# A nanobody against the methyltransferase RsmD

A methionine, set in a β-strand between a tyrosine and an isoleucine, marks the site considered here. The target was 16S rRNA (guanine(966)-N(2))-methyltransferase RsmD from an unclassified Spiroplasma, possibly just one domain of it. All structures and binding effects below were computed, and none was measured.

Target sequence: MKIIAGKYYKKNLISQQSTTTRPILSRIRENLFNVLNNYFYYENKVALDLFAGSGSIGLEALSRNISYCYFNDYDSQALEYLKKNIVNLKVADHNYMITNLSYLVCLKFLVSNNIKIDLVFINPPYKEISYYYETIKYLLAQNIVNNYGIIMLESNIALDINYEHLELLTMKKYGKIFLYFYRYTMERK

Starting nanobody sequence: DVQLVESGGGLVQPGGSLRLSCAASGRTVSLYNTGWFRQAPGKAREFVVAILWDGKTADAVSLEGRFTISRDNAKNTVYLQINSLRPEDTAVYYCASSKRSRPGIVFFEDSFDYWGQGTLVTVSS

Predicted structure:
Amino acid sequence: MKIIAGKYYKKNLISQQSTTTRPILSRIRENLFNVLNNYFYYENKVALDLFAGSGSIGLEALSRNISYCYFNDYDSQALEYLKKNIVNLKVADHNYMITNLSYLVCLKFLVSNNIKIDLVFINPPYKEISYYYETIKYLLAQNIVNNYGIIMLESNIALDINYEHLELLTMKKYGKIFLYFYRYTMERK
Amino acid sequence: DVQLVESGGGLVQPGGSLRLSCAASGRTVSLYNTGWFRQAPGKAREFVVAILWDGKTADAVSLEGRFTISRDNAKNTVYLQINSLRPEDTAVYYCASSKRSRPGIVFFEDSFDYWGQGTLVTVSS
Repeated sequence: MKIIAGKYYKKNLISQQSTTTRPILSRIRENLFNVLNNYFYYENKVALDLFAGSGSIGLEALSRNISYCYFNDYDSQALEYLKKNIVNLKVADHNYMITNLSYLVCLKFLVSNNIKIDLVFINPPYKEISYYYETIKYLLAQNIVNNYGIIMLESNIALDINYEHLELLTMKKYGKIFLYFYRYTMERK
Repeated sequence: DVQLVESGGGLVQPGGSLRLSCAASGRTVSLYNTGWFRQAPGKAREFVVAILWDGKTADAVSLEGRFTISRDNAKNTVYLQINSLRPEDTAVYYCASSKRSRPGIVFFEDSFDYWGQGTLVTVSS
């Protein structure tokens, strides 16, 4: 698979699942960021790729000039691919941090260090339905997301997320894949 | 030459507290990540807590916040405060430092290249 746009345009990314058709996956990732561009400016913003895998989503955000990305994954093998991708793309050391923690421990790390996030990517293993809801609950309860920040979820089933401080901007479906885009606001709706 | 010397281990009663020290030489601790790890008899070495070059900290969730890391830049020393000690905390505790200054990659254990000799903490049963 490849970076779609930005400063790392057309650079190759390696992953554990390199046999998936790249045009289809690249089109889904391109559409994700095309939608995101309608609601978000990357400059001076911080992203979280909480279930990063090989980092394709977070690295695309860095390529489109997000200022900083926190990458996390529980699977240390997946993070070996992310590390190789960062080296190959020559991502500057001041643009990222990688942690090898469970998703809840990663969120606790952010809270404990007063780290706020502008753009959150939530793409856990599809079978782990509770991770979608537990992550949203924790993000809201601990005020991790900056006002007007964006939360993007990728799932293979419909999700039922209805919180007062989250506005659904849009939902897109590509085959079996759902992409949900929420805006967080501190104001009551 | 980078050297890390742990101290402050010993025998303590359950429920007690202990402060371990990691005195560094050959580098300025505030420019590097420093971690504490422990190894109980017959077990693999495990991550306890780290302080990053920029002051951010991370700890193992299973330790329930009983372990606190701090840094004294004037003494070039990193501390591990252990509270509410339990018999299962009995282990050799190791201080470790990252290879590069201001690293952007943080893989616990694999991100640390310099290790001290360890200090033994024994919690009586």

Residues are numbered sequentially along each chain, without an antibody numbering scheme. Every mutation was in the nanobody, and each variant was built on and compared with the best design so far, the incumbent. The starting design had no reliable modelled placement on the target.

## 1. A58I

A58I, in CDR2, gave a better predicted binder and became the incumbent. The new isoleucine rested against the target's L101 and F109. Its larger nonpolar side chain probably reached a greasy patch that alanine was too short to cover.

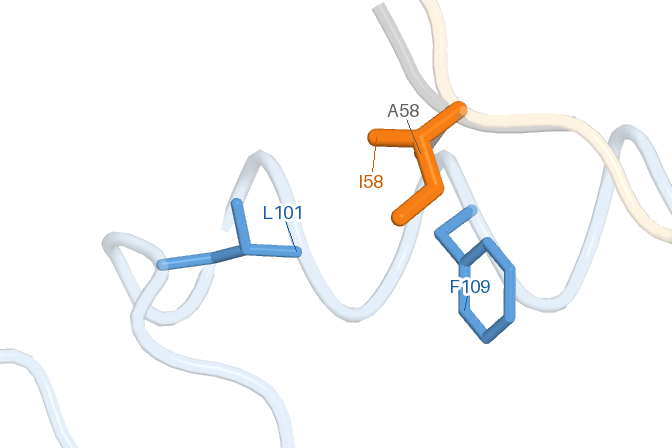
A58I beside target L101 and F109, with the old side chain gray, the new one orange and target residues blue. Each close-up shows one of several predicted models, with close polar atoms joined by dashes; a bond that most other predictions lack is treated as absent in the text.

## 2. I105T, F107L and D110N

With I105T, F107L and D110N in CDR3, the nanobody was a far poorer predicted binder. It no longer docked convincingly. I105 had contacted target K83, Y96 and I98, and F107 had covered target L79, K83, I98 and N100. Shrinking both may have cost more than was gained by neutralizing D110, which lay near the like-charged target E80.

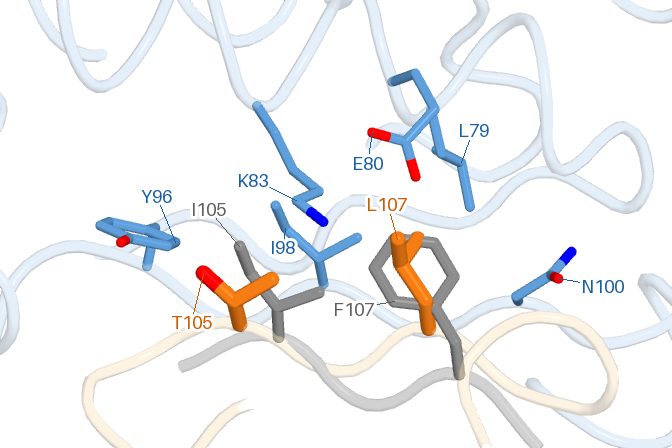
F107L and I105T near target L79, K83, Y96 and I98.

## 3. G104P and I105F

G104P and I105F together made a better predicted binder, the new incumbent. Proline kept glycine's backbone hydrogen bond to target I98 and added contact with target D93 and Y96; its ring may also have stiffened CDR3. F105 retained only I98 among isoleucine's target neighbours, and the nanobody's F108 left target L101.

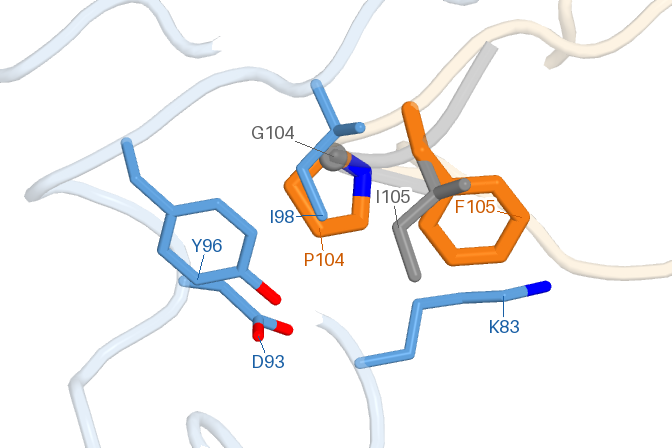
G104P and I105F with target K83, D93, Y96 and I98.

## 4. D59N

D59N, in CDR2, yielded an equally good predicted binder, and the incumbent stayed. Both side chains only grazed target V105, so the charge apparently mattered little. The nanobody's F108 regained target L101 without evident benefit.

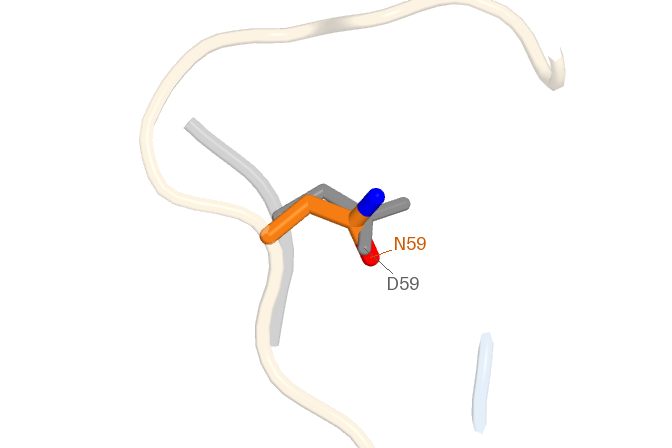
D59N, with no target residue close enough to be drawn.

## 5. L52D, I58T and F105D

Combining L52D, I58T and F105D produced a far poorer predicted binder, which was dropped. Its placement became uncertain. L52 in CDR2 had lain against target M97, I58 against target L101 and F109, and F105 against target I98. Polar or charged groups are costly to bury on such nonpolar partners, a likely cause.

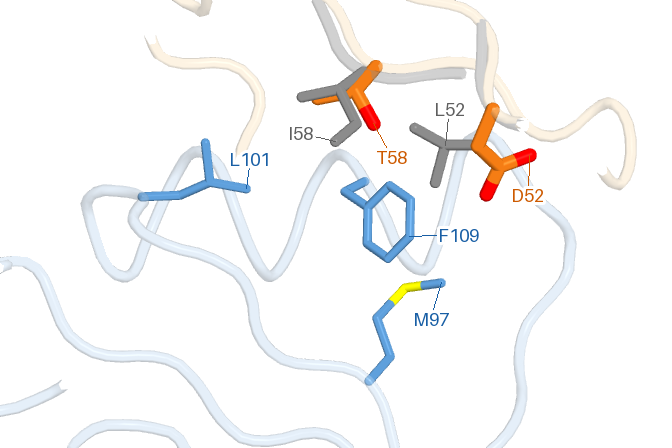
I58T and L52D laid onto the earlier design's pose, near target M97, L101 and F109.

## 6. I58V, F105Q and F107Y

The variant with I58V, F105Q and F107Y was a far poorer predicted binder and was discarded. No dependable complex emerged. Valine shortened the side chain facing target L101 and F109, glutamine put an amide where F105 had met target I98, and tyrosine added a hydroxyl to the ring near target L79 and K83. Any could have contributed.

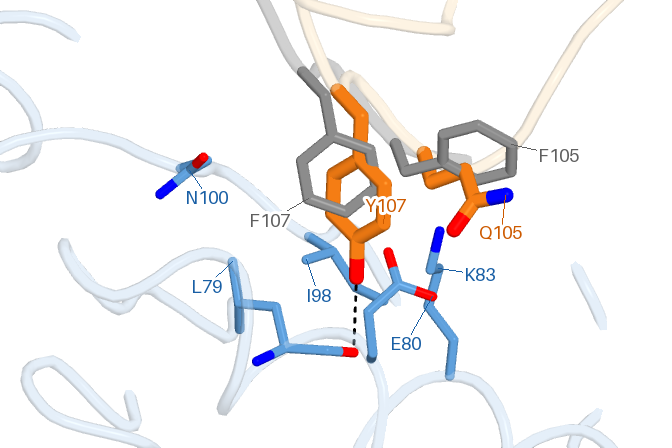
F107Y and F105Q near target L79, K83, I98 and N100.

## 7. G55N

G55N made neither a better nor a poorer predicted binder and was not kept. This CDR2 glycine had no lasting target contact, and asparagine merely brushed target N113, suggesting room at the rim of the interface.

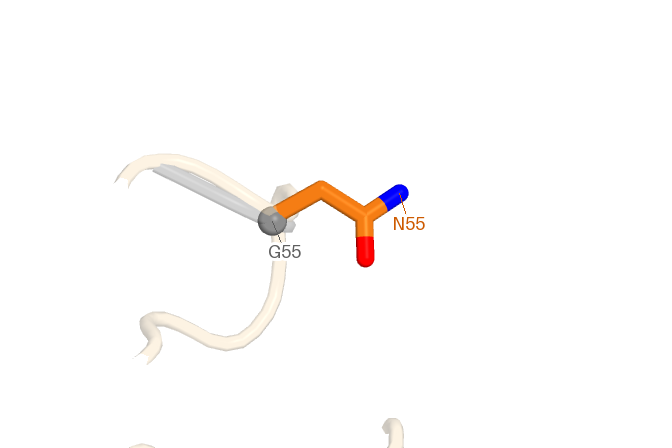
G55N, with no target residue near enough to show.

## 8. V106Q and F107Y

A far poorer predicted binder came from V106Q with F107Y, so the incumbent remained. The model lost its defined docking. V106 in CDR3 had formed backbone hydrogen bonds with target I98 and N100. Glutamine has the same backbone groups, but valine favors an extended chain more strongly. Alternatively, the tyrosine hydroxyl may have fitted badly where F107 had nestled.

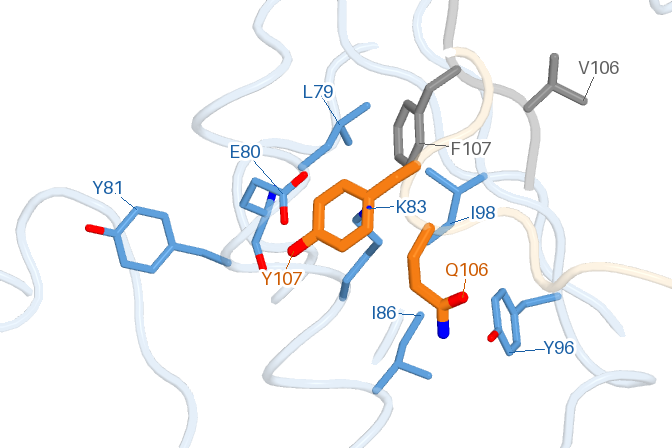
F107Y and V106Q laid onto the earlier design's pose, near target L79, K83, Y96 and I98.

## 9. P104R, V106Y and F108H

P104R, V106Y and F108H left the nanobody a far poorer predicted binder and were abandoned. It could not be placed reliably. P104 and V106 had both hydrogen-bonded to the backbone of target I98, while F108 had touched target N100. Bulkier side chains at 104 and 106 may have disturbed that pairing.

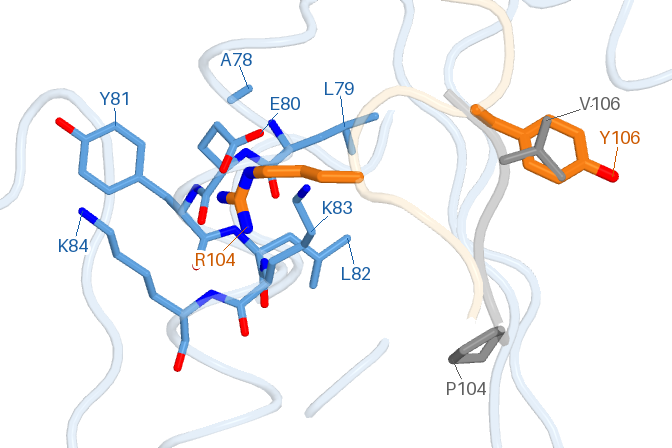
P104R and V106Y laid onto the earlier design's pose, near target L79, E80 and K83.

## 10. L52Y and P104R

L52Y with P104R resulted in a far poorer predicted binder, and the incumbent stood. No trustworthy placement remained. Tyrosine may have crowded target M97, leucine's former partner. Arginine could in principle pair with target D93, but it sacrificed the compact proline ring that had sat against D93 and Y96.

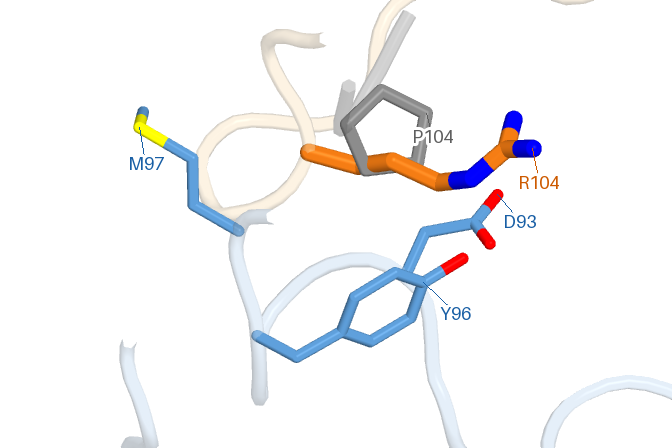
P104R near target D93, Y96 and M97.

## 11. T57S, I58K and R100K

Carrying T57S, I58K and R100K, this variant was a far poorer predicted binder and was set aside. Its docking was unresolved. T57 in CDR2 had made a backbone hydrogen bond to target N113, and R100 in CDR3 a salt bridge with target D93. Lysine at 58 brought charge to the nonpolar target L101 and F109, the most obvious mismatch, though the milder substitutions could also have hurt.

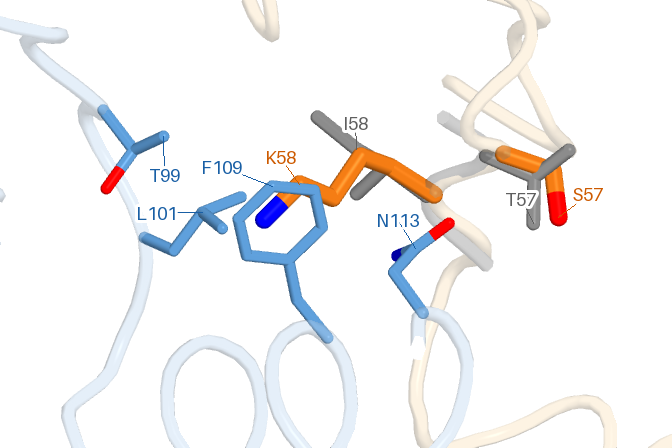
I58K and T57S laid onto the earlier design's pose, near target L101, F109 and N113.

## 12. F105I

The reversion F105I was a comparable predicted binder, leaving the incumbent in place. Isoleucine kept contact with target I98 and added K83. Since this variant still carried P104, the gain in variant 3 probably came from the proline.

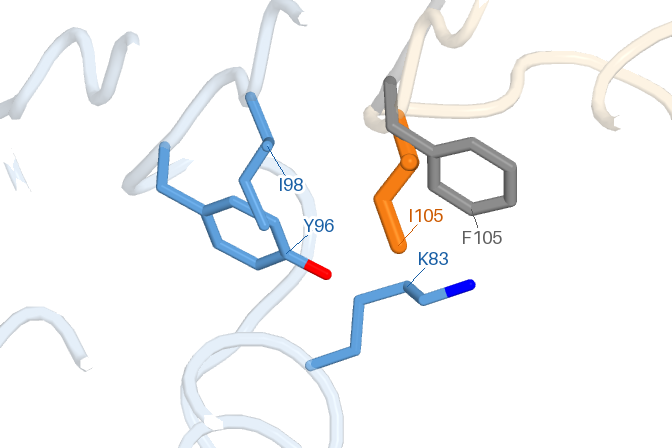
F105I with target K83, Y96 and I98.

## 13. G55S and F105V

G55S plus F105V gave about as good a predicted binder and was not adopted. Serine, like glycine, made no persistent target contact. Valine still met target I98, and the nanobody's F108 returned to target L101.

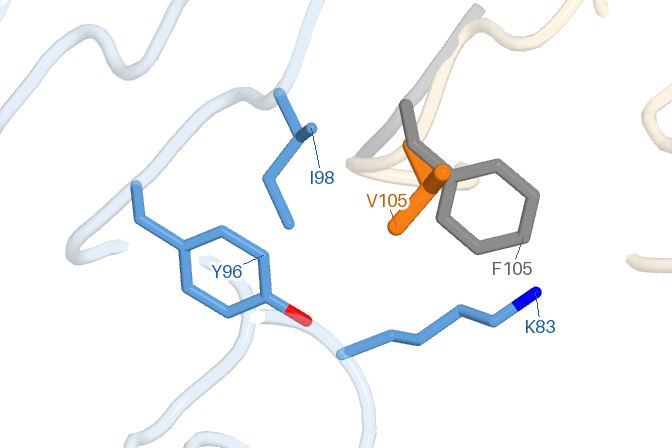
F105V near target K83, Y96 and I98.

## 14. F105V

F105V alone was a similar predicted binder, so F105 stayed. Valine touched target K83 as well as I98. In this arrangement, position 105 seemed to accept nonpolar side chains of several sizes; polar ones had appeared only alongside other mutations, in variants that fared badly.

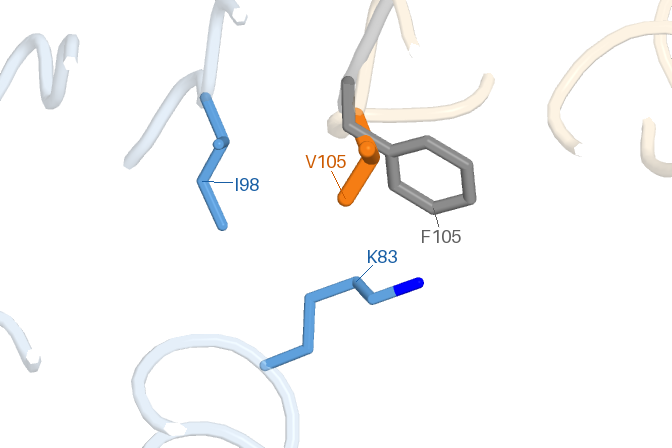
F105V beside target K83 and I98.

## 15. D54Y

D54Y, in CDR2, made a far poorer predicted binder and was rejected. The complex became ill-defined, although aspartate had only skimmed target M97. That faint contact does not explain the loss. Aspartate may have supported the loop's shape, or the ring may have lacked room.

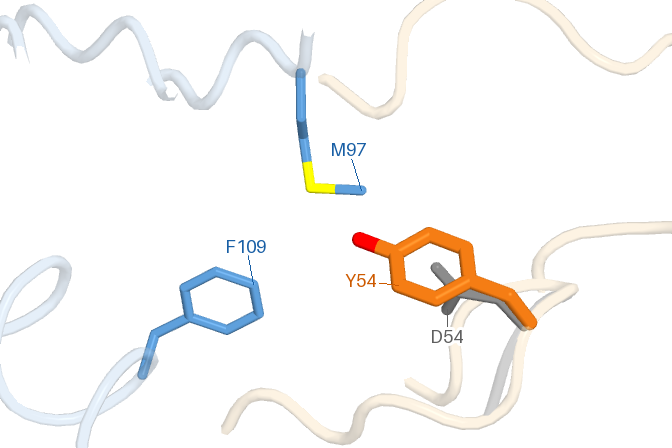
D54Y laid onto the earlier design's pose, near target M97 and F109.

## 16. D54S and F107Y

Pairing D54S with F107Y gave a far poorer predicted binder, which went no further. Again there was no credible docking. Serine was unlikely to crowd target M97, so either the aspartate itself mattered or tyrosine suited the surface around target L79 and I98 poorly. F107Y was never tested alone.

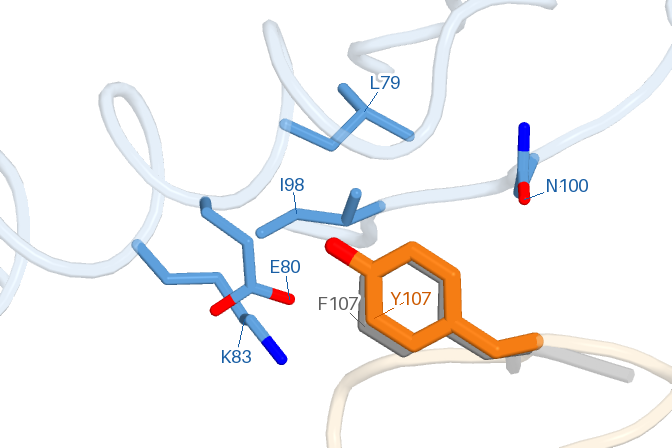
F107Y near target L79, E80, K83, I98 and N100.

## 17. P103G, F107L and F108M

P103G, F107L and F108M, all in CDR3, produced a far better predicted binder and a new incumbent. M108 left phenylalanine's partner, target N100, for target L79, E80 and K83, roughly where F107 had been. L107 instead lay against target T99 and L101. The backbones of F105 and L107 now hydrogen-bonded to target I98, while P104 lost that bond, suggesting that the loop had slipped by one residue along the strand.

F105 also gained target M97, and V106 gained target K83. In CDR2, L52 lost target M97 and I58 lost target L101. G103 only grazed target D93, where proline had made no stable contact, but its flexibility may have permitted the shift. No single mutation can take the credit, and F107L had fared badly in different company in variant 2.

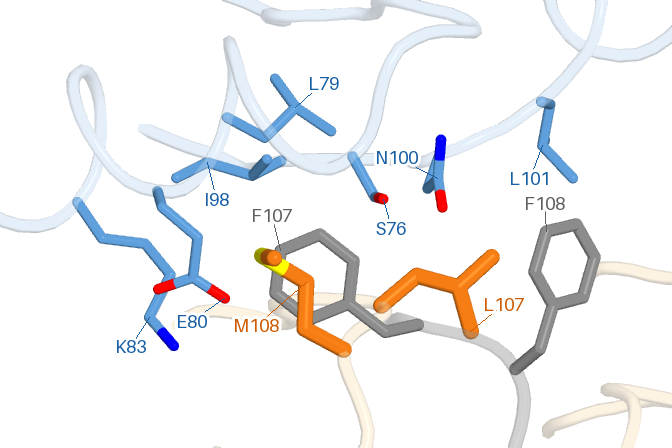
F107L and F108M among target L79, E80, K83, I98, N100 and L101.

## 18. R100K and S111A

R100K with S111A, both in CDR3, was a far poorer predicted binder and was not retained. Lysine preserved the salt bridge with target D93, and neither residue at 111 held a target contact, so local contacts do not explain the drop. Farther away, the nanobody's K56 lost target N113 and I115, and the backbone hydrogen bond to N113 passed from its T57 to D59. CDR2 may have been displaced indirectly.

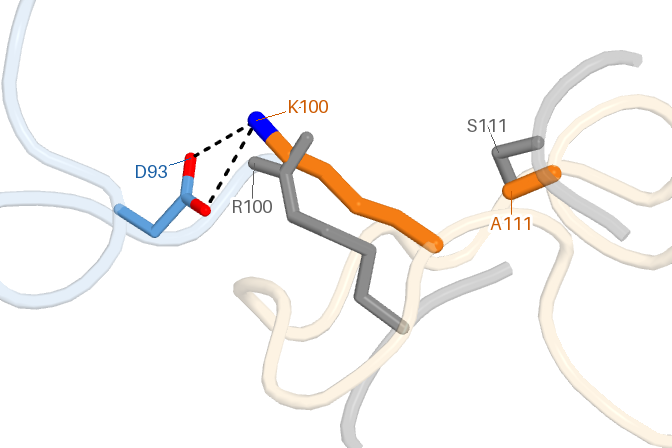
R100K and S111A, with target D93.

## What the predictions favor

Variant 17 was the best overall, a far better predicted binder than the start, with a confidently modelled interface. It carried A58I, P103G, G104P, I105F, F107L and F108M.

Final sequence: DVQLVESGGGLVQPGGSLRLSCAASGRTVSLYNTGWFRQAPGKAREFVVAILWDGKTIDAVSLEGRFTISRDNAKNTVYLQINSLRPEDTAVYYCASSKRSRGPFVLMEDSFDYWGQGTLVTVSS

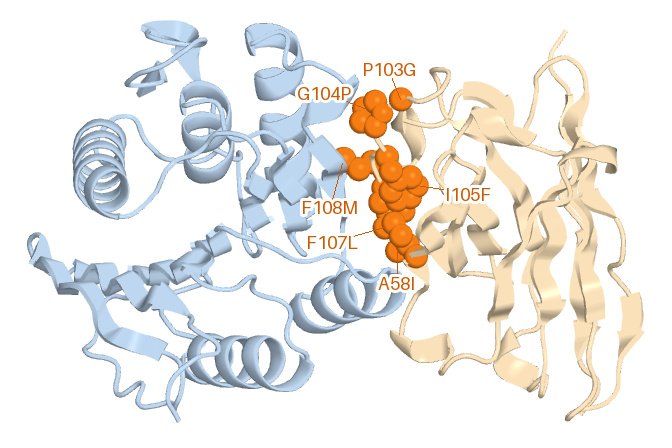
The final complex, with the target pale blue, the nanobody pale orange and side chains differing from the start as orange spheres.

The predictions favor an extended CDR3 whose backbone at 105 and 107 pairs with target I98, flanked by nonpolar side chains. In the nanobody, P104 meets target D93 and Y96, F105 meets M97, V106 meets K83 and I98, L107 meets T99 and L101, and M108 lies on the helix bearing L79, E80 and K83. A flexible glycine at 103 accompanies this arrangement. The nanobody's R100 and D110 add salt bridges to target D93 and K83, respectively.

At the second patch, the models favor isoleucine at nanobody position 58 against target F109. Nearby, the nanobody's K56 and T57 engage target N113, and its framework V61 touches target V105 and K108. Nanobody positions 55 and 59 tolerated the small polar substitutions tried.

The predictions argue against replacing D54, introducing polar or charged side chains at 58 and 104 to 106, placing tyrosine at 107, or assuming that lysine can replace R100. Apart from D54Y, those warnings rest on combined mutations, and most were obtained before CDR3 rearranged.